Antibody Fv design against the Simkania molybdopterin synthase sulfur carrier subunit

Target (residues cited without a prefix): MIKQIHIIYYALLRQERGVPEETVEFEKNTVRELFNMLKALHSFRLSESQIKVAVNSKVATWDTLLSEGDSVIFIPPVAGG

Starting Fv (heavy chain H: and light chain L:, each numbered sequentially): VH: EVQLQQSGAELVKAGASVKLSCPASGLDIILHAMHWVKQRPEQGLEWIGRILANMGSVKFDPKFQGKATITADTSSNTAYLQLSSLTSEDTAVYYCARLEKGGFAYWGQGTTLTVSS VL: DIQMTQSSSSFSVSLGDRVTITCKATEDVKKYLAWYQQKPGSAPRLLISGASNLQTGVPSRFSGSGSGKDYTLSITSLQTEDVATYYCQQIKSSPLTFGGGTKLEIK

Predicted complex (target, then binder):
């Protein structure tokens, strides 16, 4: 089933995407799958090993299952700036 | 604001194919699914299928397998519905629509297809 | 596939009536149920989502209720602009099937 997911970007990912946040429709299940789609669409340079994730304001893993309306935060290394 | 500006009416001979378009503005079709709905004259609504272009996912009602093809061109932000081997049963209005928070909140104006013999 | 049945294809109604339109699913749709109004020559208009959530700009005389397989749309004081065809739709699982429609006609 297609889910509506809210995404919040920080640091380099925000710069590469060009917006601080957005909503997407997504039919796969995990945070990893979501990031891989976004990485392919937006040519993100960072890999999952360099990024921490949160779902609905709680620390999450790359295998966390997503539900309708979830908020996902991608937290890359802090850049000097 | 979301706008779905469908292509104009079509008159096509039986046995031919037709490709209907749904250019969208106010939403990015690579991030949001586009749905297609059929309505024959004086009849009800039938869900045909949808495309979610971000991973190339298409789903159809089984009744339309082999009849309908749904595609998208993300560079023009346009979804397409192609209908093959047209018969009089394909004479209908075809809508594109966007599902938002539990319902089709946005509809195109519809494209009337008439299949002649 | 989940089939949606609206048992009445039409109702004869009078202005000011309370009108109730029913919709039955072959499976529990868990309130993933929408109602639409359609007038001739126009696309359907979403009235209610989630079985009971009234959409912005829809008059409060419209309401929705139900759970499981059985859902209703109510109009508490019918106005002339409410004469239309009404469709239910389940969005729980593909294919996202509609009911056959219920047309309101003035007596």
């Amino acid at each position: 089933m297609i889910k509506q997911i809210h995404i919040i970007y920080y640091a380099l990912l925000r710069q590469e995407r060009g917006v601080p946040e957005e909503t997407v429709e997504f039919e796969k299940n995990t945070v990893r799958e979501l990031f891989n789609m976004l990485k392919a669409l937006h040519s993100f340079r960072l890999s999952e090993s360099q990024i921490k994730v949160a779902v609905n304001s709680k620390v999450a893993t790359w295998d966390t299952l997503l539900s309708e309306g979830d908020s996902v935060i991608f937290i890359p290394p802090v850049a000097g700036g | 604001e979301v706008q779905l500006q469908q292509s104009g009416a079509e008159l096509v001979k039986a046995g031919a194919s037709v490709k209907l378009s749904c250019p969208a503005s106010g939403l990015d079709i690579i991030l949001h699914a586009m749905h297609w709905v059929k309505q024959r004259p004086e009849q009800g609504l039938e869900w045909i299928g949808r495309i979610l272009a971000n991973m190339g996912s298409v789903k159809f009602d089984p009744k339309f397998q082999g009849k309908a093809t749904i595609t998208a061109d993300t560079s023009s932000n346009t979804a397409y519905l192609q209908l093959s081997s047209l018969t009089s049963e394909d004479t209908a209005v075809y809508y594109c629509a966007r599902l938002e928070k539990g319902g089709f909140a946005y509809w195109g104006q519809g494209t009337t297809l008439t299949v002649s013999s | 596939d989940i089939q949606m049945t609206q048992s009445s294809s039409s109702f004869s109604v009078s202005l000011g009536d309370r009108v109730t339109i029913t919709c039955k699913a072959t499976e529990d749709v868990k309130k993933y149920l929408a109602w639409y109004q359609q007038k001739p020559g126009s696309a359907p208009r979403l009235l209610i989502s989630g079985a009971s959530n009234l959409q912005t700009g829809v008059p409060s005389r419209f309401s929705g209720s139900g759970s499981g397989k059985d859902y209703t749309l109510s109009i508490t004081s019918l106005q002339t602009e409410d004469v239309a065809t009404y469709y239910c739709q389940q969005i729980k699982s593909s294919p996202l099937t509609f009911g056959g429609g219920t047309k309101l006609e003035i007596k």

All structures and binding outcomes here are computed predictions about the interface, and none has been tested experimentally.

Trial 1. H:p.His32Phe + H:p.Glu100Lys is predicted to stabilize the complex relative to the starting design. In CDR-H1, H:His32 only grazes Thr23 and Glu25, whereas H:Phe32 lies against the target strand from Thr23 through Val24 to Glu25. Position H:100, in CDR-H3, makes no lasting contact as either glutamate or lysine. Better packing by the nonpolar ring is a plausible explanation, although the charge reversal could also help from a distance at this acidic site. Both changes are kept, and this variant becomes the current lead.

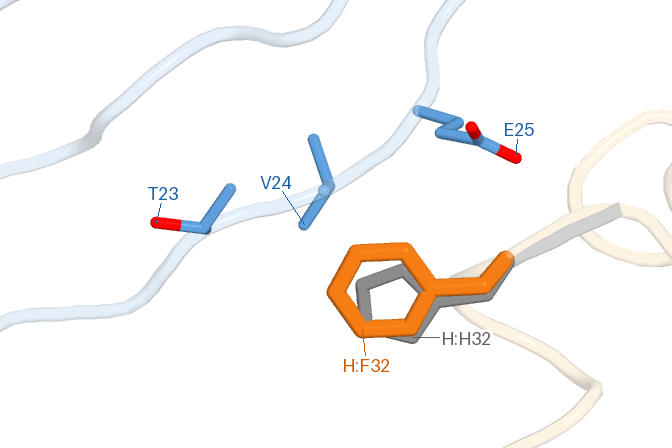
H:p.His32Phe beside Thr23, Val24 and Glu25, with the old side chain gray, the new one orange and target residues blue. In every panel, a dashed line is a polar contact in that particular model; some don't hold up in repeat predictions, and the text doesn't count them.

Trial 2. H:p.Met55Ile + L:p.Lys92Met is expected to be a much weaker binder than the current lead. H:Met55, in CDR-H2, rests against Lys28 and Met37, while L:Lys92, in CDR-L3, just brushes Met1. The variant cannot be placed on the target with confidence, so its contacts are unknown. Shorter, β-branched isoleucine may fit poorly where flexible methionine lay, but the lost light-chain charge could also matter. Neither change is kept.

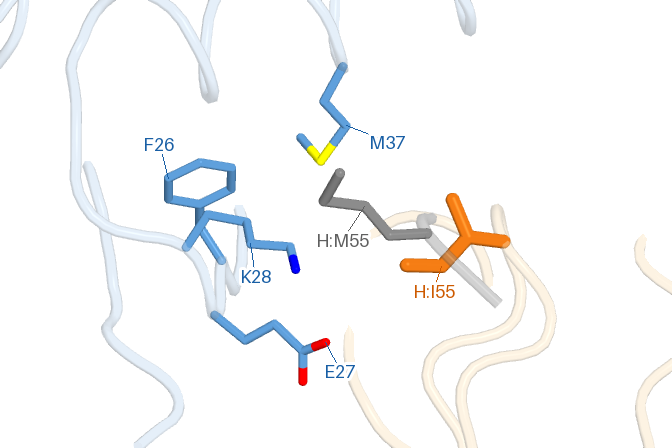
H:p.Met55Ile, superimposed on the earlier design's pose, with Phe26, Glu27, Lys28 and Met37.

Trial 3. H:p.Phe32Asn + H:p.Asn54Lys is predicted to diminish binding sharply. The changes remove the ring that covers Thr23 to Glu25 and the CDR-H2 amide that hydrogen-bonds to the Glu25 backbone and touches Met37. No reliable binding mode emerges. Asparagine probably offers the strand too little surface, and a long, charged lysine may be awkward beside Met37. The current lead stands.

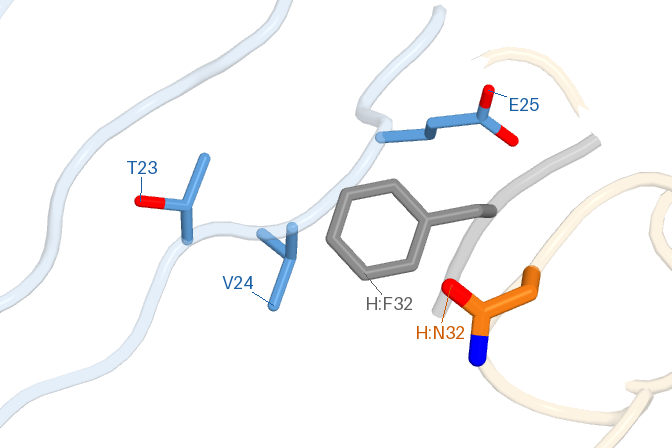
H:p.Phe32Asn with Thr23, Val24 and Glu25.

Trial 4. H:p.Leu52Tyr + H:p.Met55Trp is predicted to destabilize the complex severely. In the current lead, H:Leu52 nestles against Ile2, Glu25 and Phe26, with H:Met55 nearby on Lys28 and Met37. With aromatics at both positions, the model settles on no trustworthy arrangement. The rigid rings may be too bulky for this part of CDR-H2, and both changes are dropped.

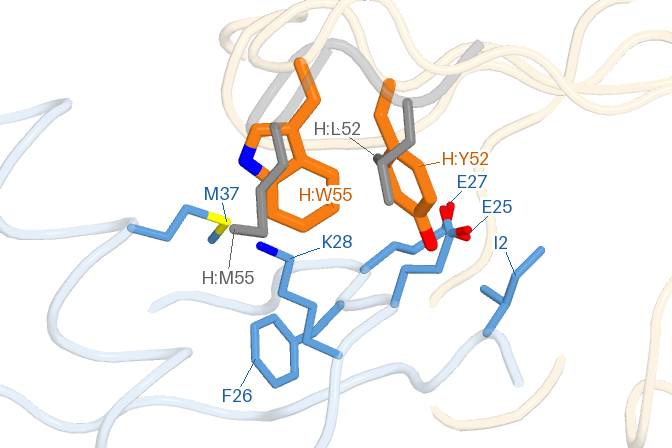
H:p.Leu52Tyr + H:p.Met55Trp with Ile2, Glu25 to Lys28, and Met37.

Trial 5. H:p.Asn54Ser + H:p.Leu99Arg + H:p.Lys101Gly is expected to enhance affinity. H:Leu99, in CDR-H3, hardly reaches Glu25, but H:Arg99 forms salt bridges with Glu25 and Glu68 and hydrogen-bonds to the Ile2 backbone. It also packs against Gln4 and bonds to it through its own backbone. H:Gly101 adds a backbone hydrogen bond to Gln4, where lysine made no persistent contact. H:Ser54 gives up the bond to the Glu25 backbone but retains Met37 and gains Leu41. Elsewhere, H:Met55 picks up Glu27 and L:Tyr32 meets Met1. A long, positive side chain between acidic residues is the most obvious likely benefit, perhaps helped by glycine's flexibility, though no change is tested alone. All three enter the current lead.

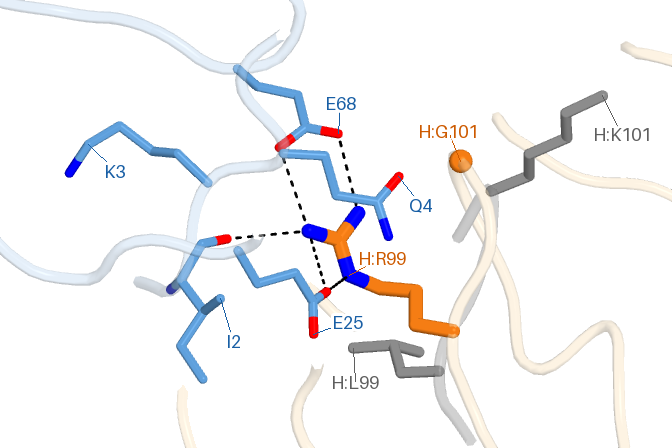
H:p.Leu99Arg + H:p.Lys101Gly with Ile2, Lys3, Gln4, Glu25 and Glu68.

Trial 6. L:p.Tyr32Phe + L:p.Lys92His is predicted to be harmless, with no clear gain either. Removing the hydroxyl from L:Tyr32, in CDR-L1, costs its packing against Met1, and L:His92 skims Met1 just as lysine does. This suggests that light-chain contact with the target's first residue contributes little. The current lead is retained without these changes.

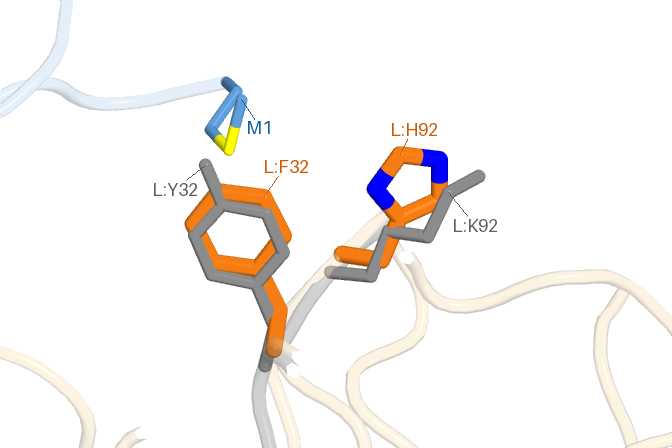
L:p.Tyr32Phe + L:p.Lys92His near Met1.

Trial 7. H:p.Ala33Val + H:p.Leu52Phe is expected to reduce affinity greatly. H:Ala33 hydrogen-bonds through its backbone to Glu25, and H:Leu52 now sits against Ile2, Glu25 and Glu27. The variant's position on the target is too uncertain to interpret. Both changes add bulk around Glu25, so crowding is a reasonable guess, especially as the earlier aromatic at H:52 also accompanied a large predicted loss. Both are discarded.

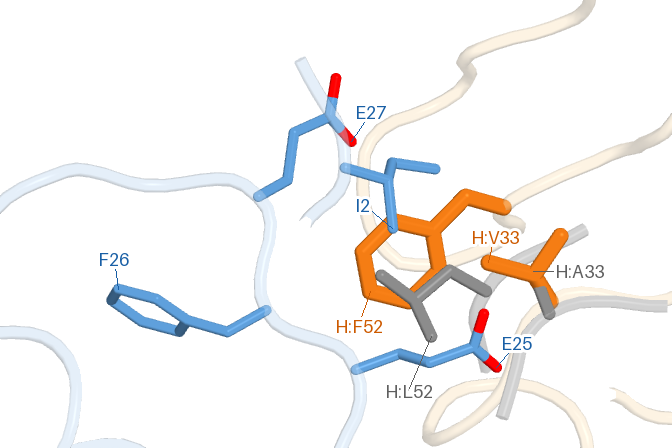
H:p.Ala33Val + H:p.Leu52Phe with Ile2, Glu25, Phe26 and Glu27.

Trial 8. H:p.Leu31Arg + H:p.Gly102Leu is predicted to boost binding. H:Arg31, in CDR-H1, preserves leucine's packing on Val24 and its backbone-to-backbone hydrogen bond with Glu25. It adds a salt bridge with Glu22 and a hydrogen bond to the Thr23 backbone. In CDR-H3, H:Leu102 leans on Glu68, where glycine had no stable contact. These gains appear to outweigh the approach of H:Arg31 to the like-charged Arg17 and the loss of contact between H:Phe32 and Val24. Arginine seems to suit H:31 because its aliphatic stem does leucine's job while its tip reaches polar partners. The pair joins the current lead.

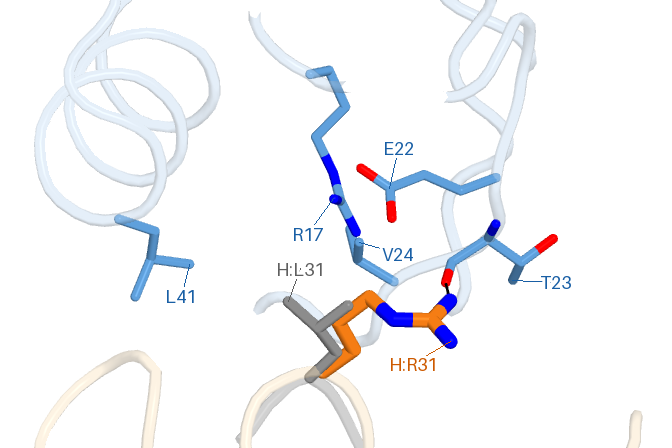
H:p.Leu31Arg with Arg17, Glu22, Thr23, Val24 and Leu41.

Trial 9. H:p.Met55Leu + L:p.Ile91Val is predicted to be very harmful, conservative as both changes are. H:Met55 by now spans Phe26, Glu27, Lys28 and Met37, whereas H:Leu55 touches only Glu27 and Met37. H:Arg99 also loses its packing on Gln4. Position L:91, in CDR-L3, remains marginal to Met1 with either residue. Methionine's unbranched reach may matter more than hydrophobicity alone, though an indirect effect from the light chain cannot be excluded. The current lead is unchanged.

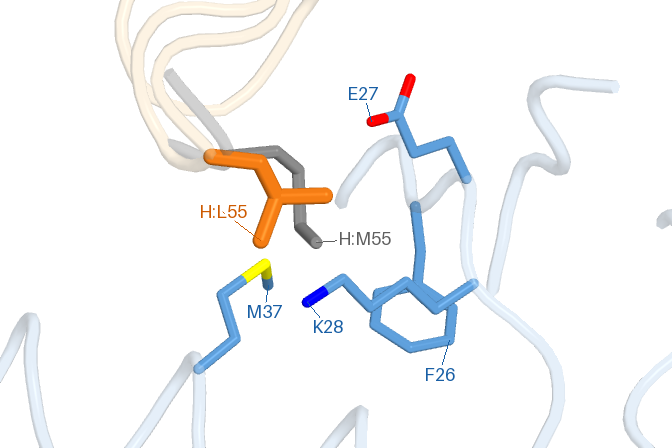
H:p.Met55Leu with Phe26, Glu27, Lys28 and Met37.

Trial 10. H:p.Arg31Leu + H:p.Met55Asp is expected to be a weaker binder. Returning to leucine preserves the Val24 packing and Glu25 backbone bond but forfeits the links to Glu22 and Thr23. H:Asp55 loses methionine's packing and puts a negative charge near Glu27, and H:Leu52 slips off Glu25. H:Phe32 regains Val24 and H:Lys59 forms a salt bridge with Glu27, apparently without making up the difference. Neither change is carried forward.

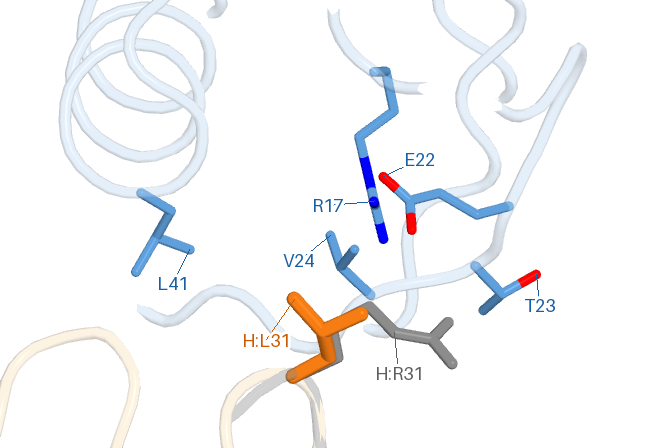
H:p.Arg31Leu with Arg17, Glu22, Thr23, Val24 and Leu41.

Trial 11. H:p.Phe32His + H:p.Leu52Ile is predicted to destabilize the complex markedly. H:His32 hydrogen-bonds to the Thr23 backbone in place of phenylalanine's packing on Thr23 and Glu25. H:Ile52 holds Ile2 but no longer reaches Glu25. The disturbance spreads, as H:Arg31 loses its bond to Thr23 and H:Arg99 its salt bridge with Glu25. Close packing around Glu25 may therefore help hold the polar network in place. Both changes are set aside.

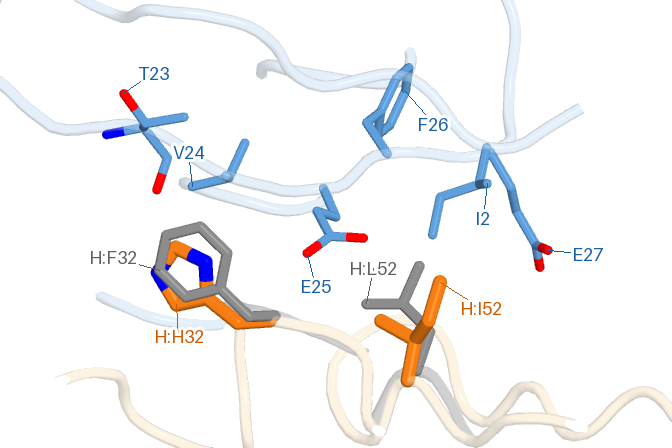
H:p.Phe32His + H:p.Leu52Ile with Ile2 and Thr23 through Glu27.

Trial 12. H:p.Ser57Ile + H:p.Leu102Ile is expected to reduce affinity substantially. In CDR-H2, isoleucine replaces the hydrogen bond from H:Ser57 to Glu27 with packing alone, while H:Ile102 fails to maintain contact with Glu68. H:Lys59 gains a salt bridge with Glu27, but H:Arg99 again loses its own with Glu25. A hydroxyl probably suits the Glu27 carboxylate better than a hydrocarbon does, and branching nearer the backbone may limit the reach of H:102. The current lead stays.

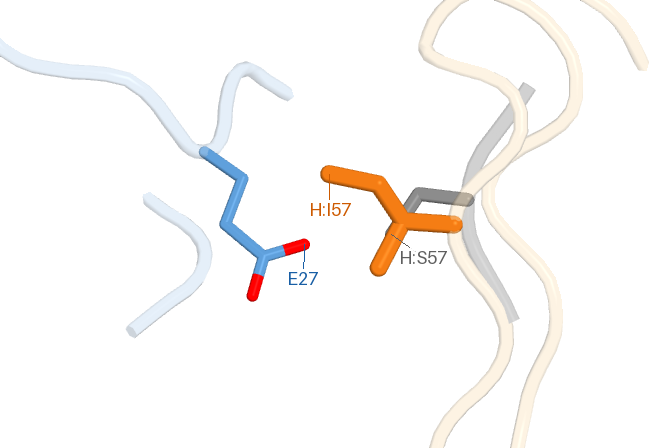
H:p.Ser57Ile beside Glu27.

Trial 13. H:p.Ile30Trp + H:p.Met55Asn is predicted to diminish binding. H:Trp30, in CDR-H1, extends isoleucine's contact with Leu41 to Val24 and His42. H:Asn55 hydrogen-bonds to Glu27 but abandons methionine's packing from Phe26 to Lys28 and on Met37. That loss may outweigh the added contacts, leaving tryptophan's own effect unresolved. The contacts do not explain why the variants with asparagine or aspartate at H:55 fare less badly than the one with leucine. Neither change is adopted.

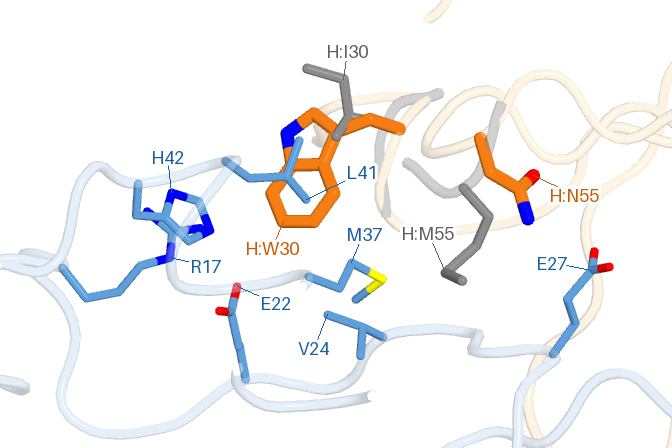
H:p.Ile30Trp + H:p.Met55Asn with Arg17, Glu22, Val24, Glu27, Met37, Leu41 and His42.

Trial 14. H:p.Leu52Arg + L:p.Ile91Leu is expected to be a far weaker binder. H:Leu52 packs against Ile2 and Glu25, while L:Ile91 has only glancing contact with Met1. No dependable model of the variant complex is obtained. Despite the nearby glutamates, arginine may be too long and polar for a spot beside Ile2 that seems to select for leucine's shape. The current lead is kept.

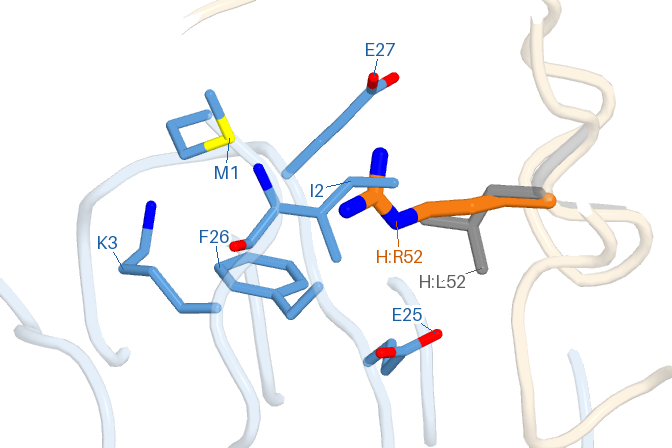
H:p.Leu52Arg, overlaid on the earlier design's pose, with Met1 to Lys3 and Glu25 to Glu27.

Trial 15. H:p.Arg50Thr + H:p.Arg99Val + H:p.Leu102Met is predicted to be highly harmful. H:Arg50, in CDR-H2, packs on Ile2 and forms a salt bridge with Glu27. H:Arg99 ties together Ile2, Gln4, Glu25 and Glu68, and H:Leu102 also contacts Glu68. The variant finds no convincing placement. Stripping both arginines from an acidic surface is the likeliest cause, and the effect of methionine cannot be separated. None of the changes is kept.

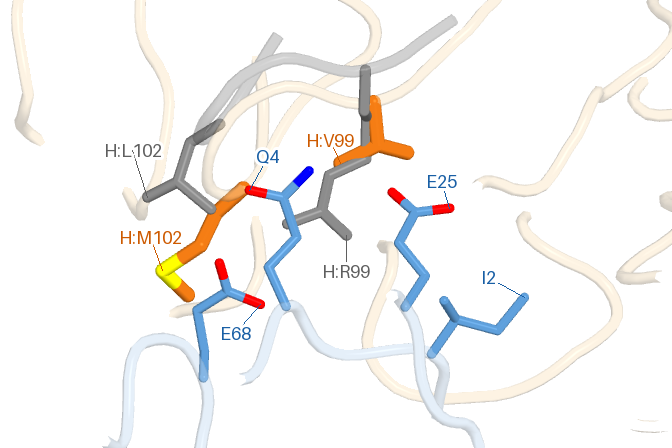
H:p.Arg99Val + H:p.Leu102Met with Ile2, Gln4, Glu25 and Glu68.

The best design overall comes from trial 8 and carries H:p.Leu31Arg + H:p.His32Phe + H:p.Asn54Ser + H:p.Leu99Arg + H:p.Glu100Lys + H:p.Lys101Gly + H:p.Gly102Leu. It is expected to be a much stronger binder than the starting design, and its interface is modelled with moderate confidence.

Final Fv: VH: EVQLQQSGAELVKAGASVKLSCPASGLDIIRFAMHWVKQRPEQGLEWIGRILASMGSVKFDPKFQGKATITADTSSNTAYLQLSSLTSEDTAVYYCARRKGLGFAYWGQGTTLTVSS VL: DIQMTQSSSSFSVSLGDRVTITCKATEDVKKYLAWYQQKPGSAPRLLISGASNLQTGVPSRFSGSGSGKDYTLSITSLQTEDVATYYCQQIKSSPLTFGGGTKLEIK

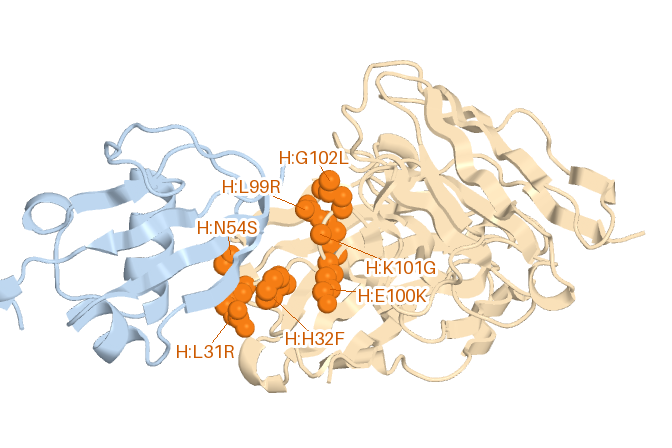
The final complex, with the target pale blue, the binder pale orange and side chains that differ from the start as orange spheres.

For this target, the predictions favor a heavy chain that follows the Glu22 to Glu27 stretch and meets its acidic surroundings with arginines: H:Arg31 for Glu22, H:Arg50 for Glu27, and H:Arg99 for Glu25 and Glu68. They favor close packing alongside those charges, with an aromatic H:Phe32 on Thr23 and Glu25, H:Leu52 on Ile2 and Glu25, and a long, flexible H:Met55 reaching from Phe26 to Lys28 and across to Met37. H:Ile30 and H:Ser54 cover Leu41, and H:Leu102 covers Glu68. Small residues supply hydrogen bonds, from the H:Ala33 backbone to Glu25, the H:Ser57 hydroxyl to Glu27 and the H:Gly101 backbone to Gln4. The light chain appears to contribute little directly.

The predictions argue against replacing H:Leu52 or H:Met55, even with close relatives, and against polar residues at H:32, added bulk at H:33, isoleucine at H:57 or H:102, negative charge near Glu27, and removing the arginines. Because every trial combines changes, these preferences are inferences from recurring outcomes and modelled contacts.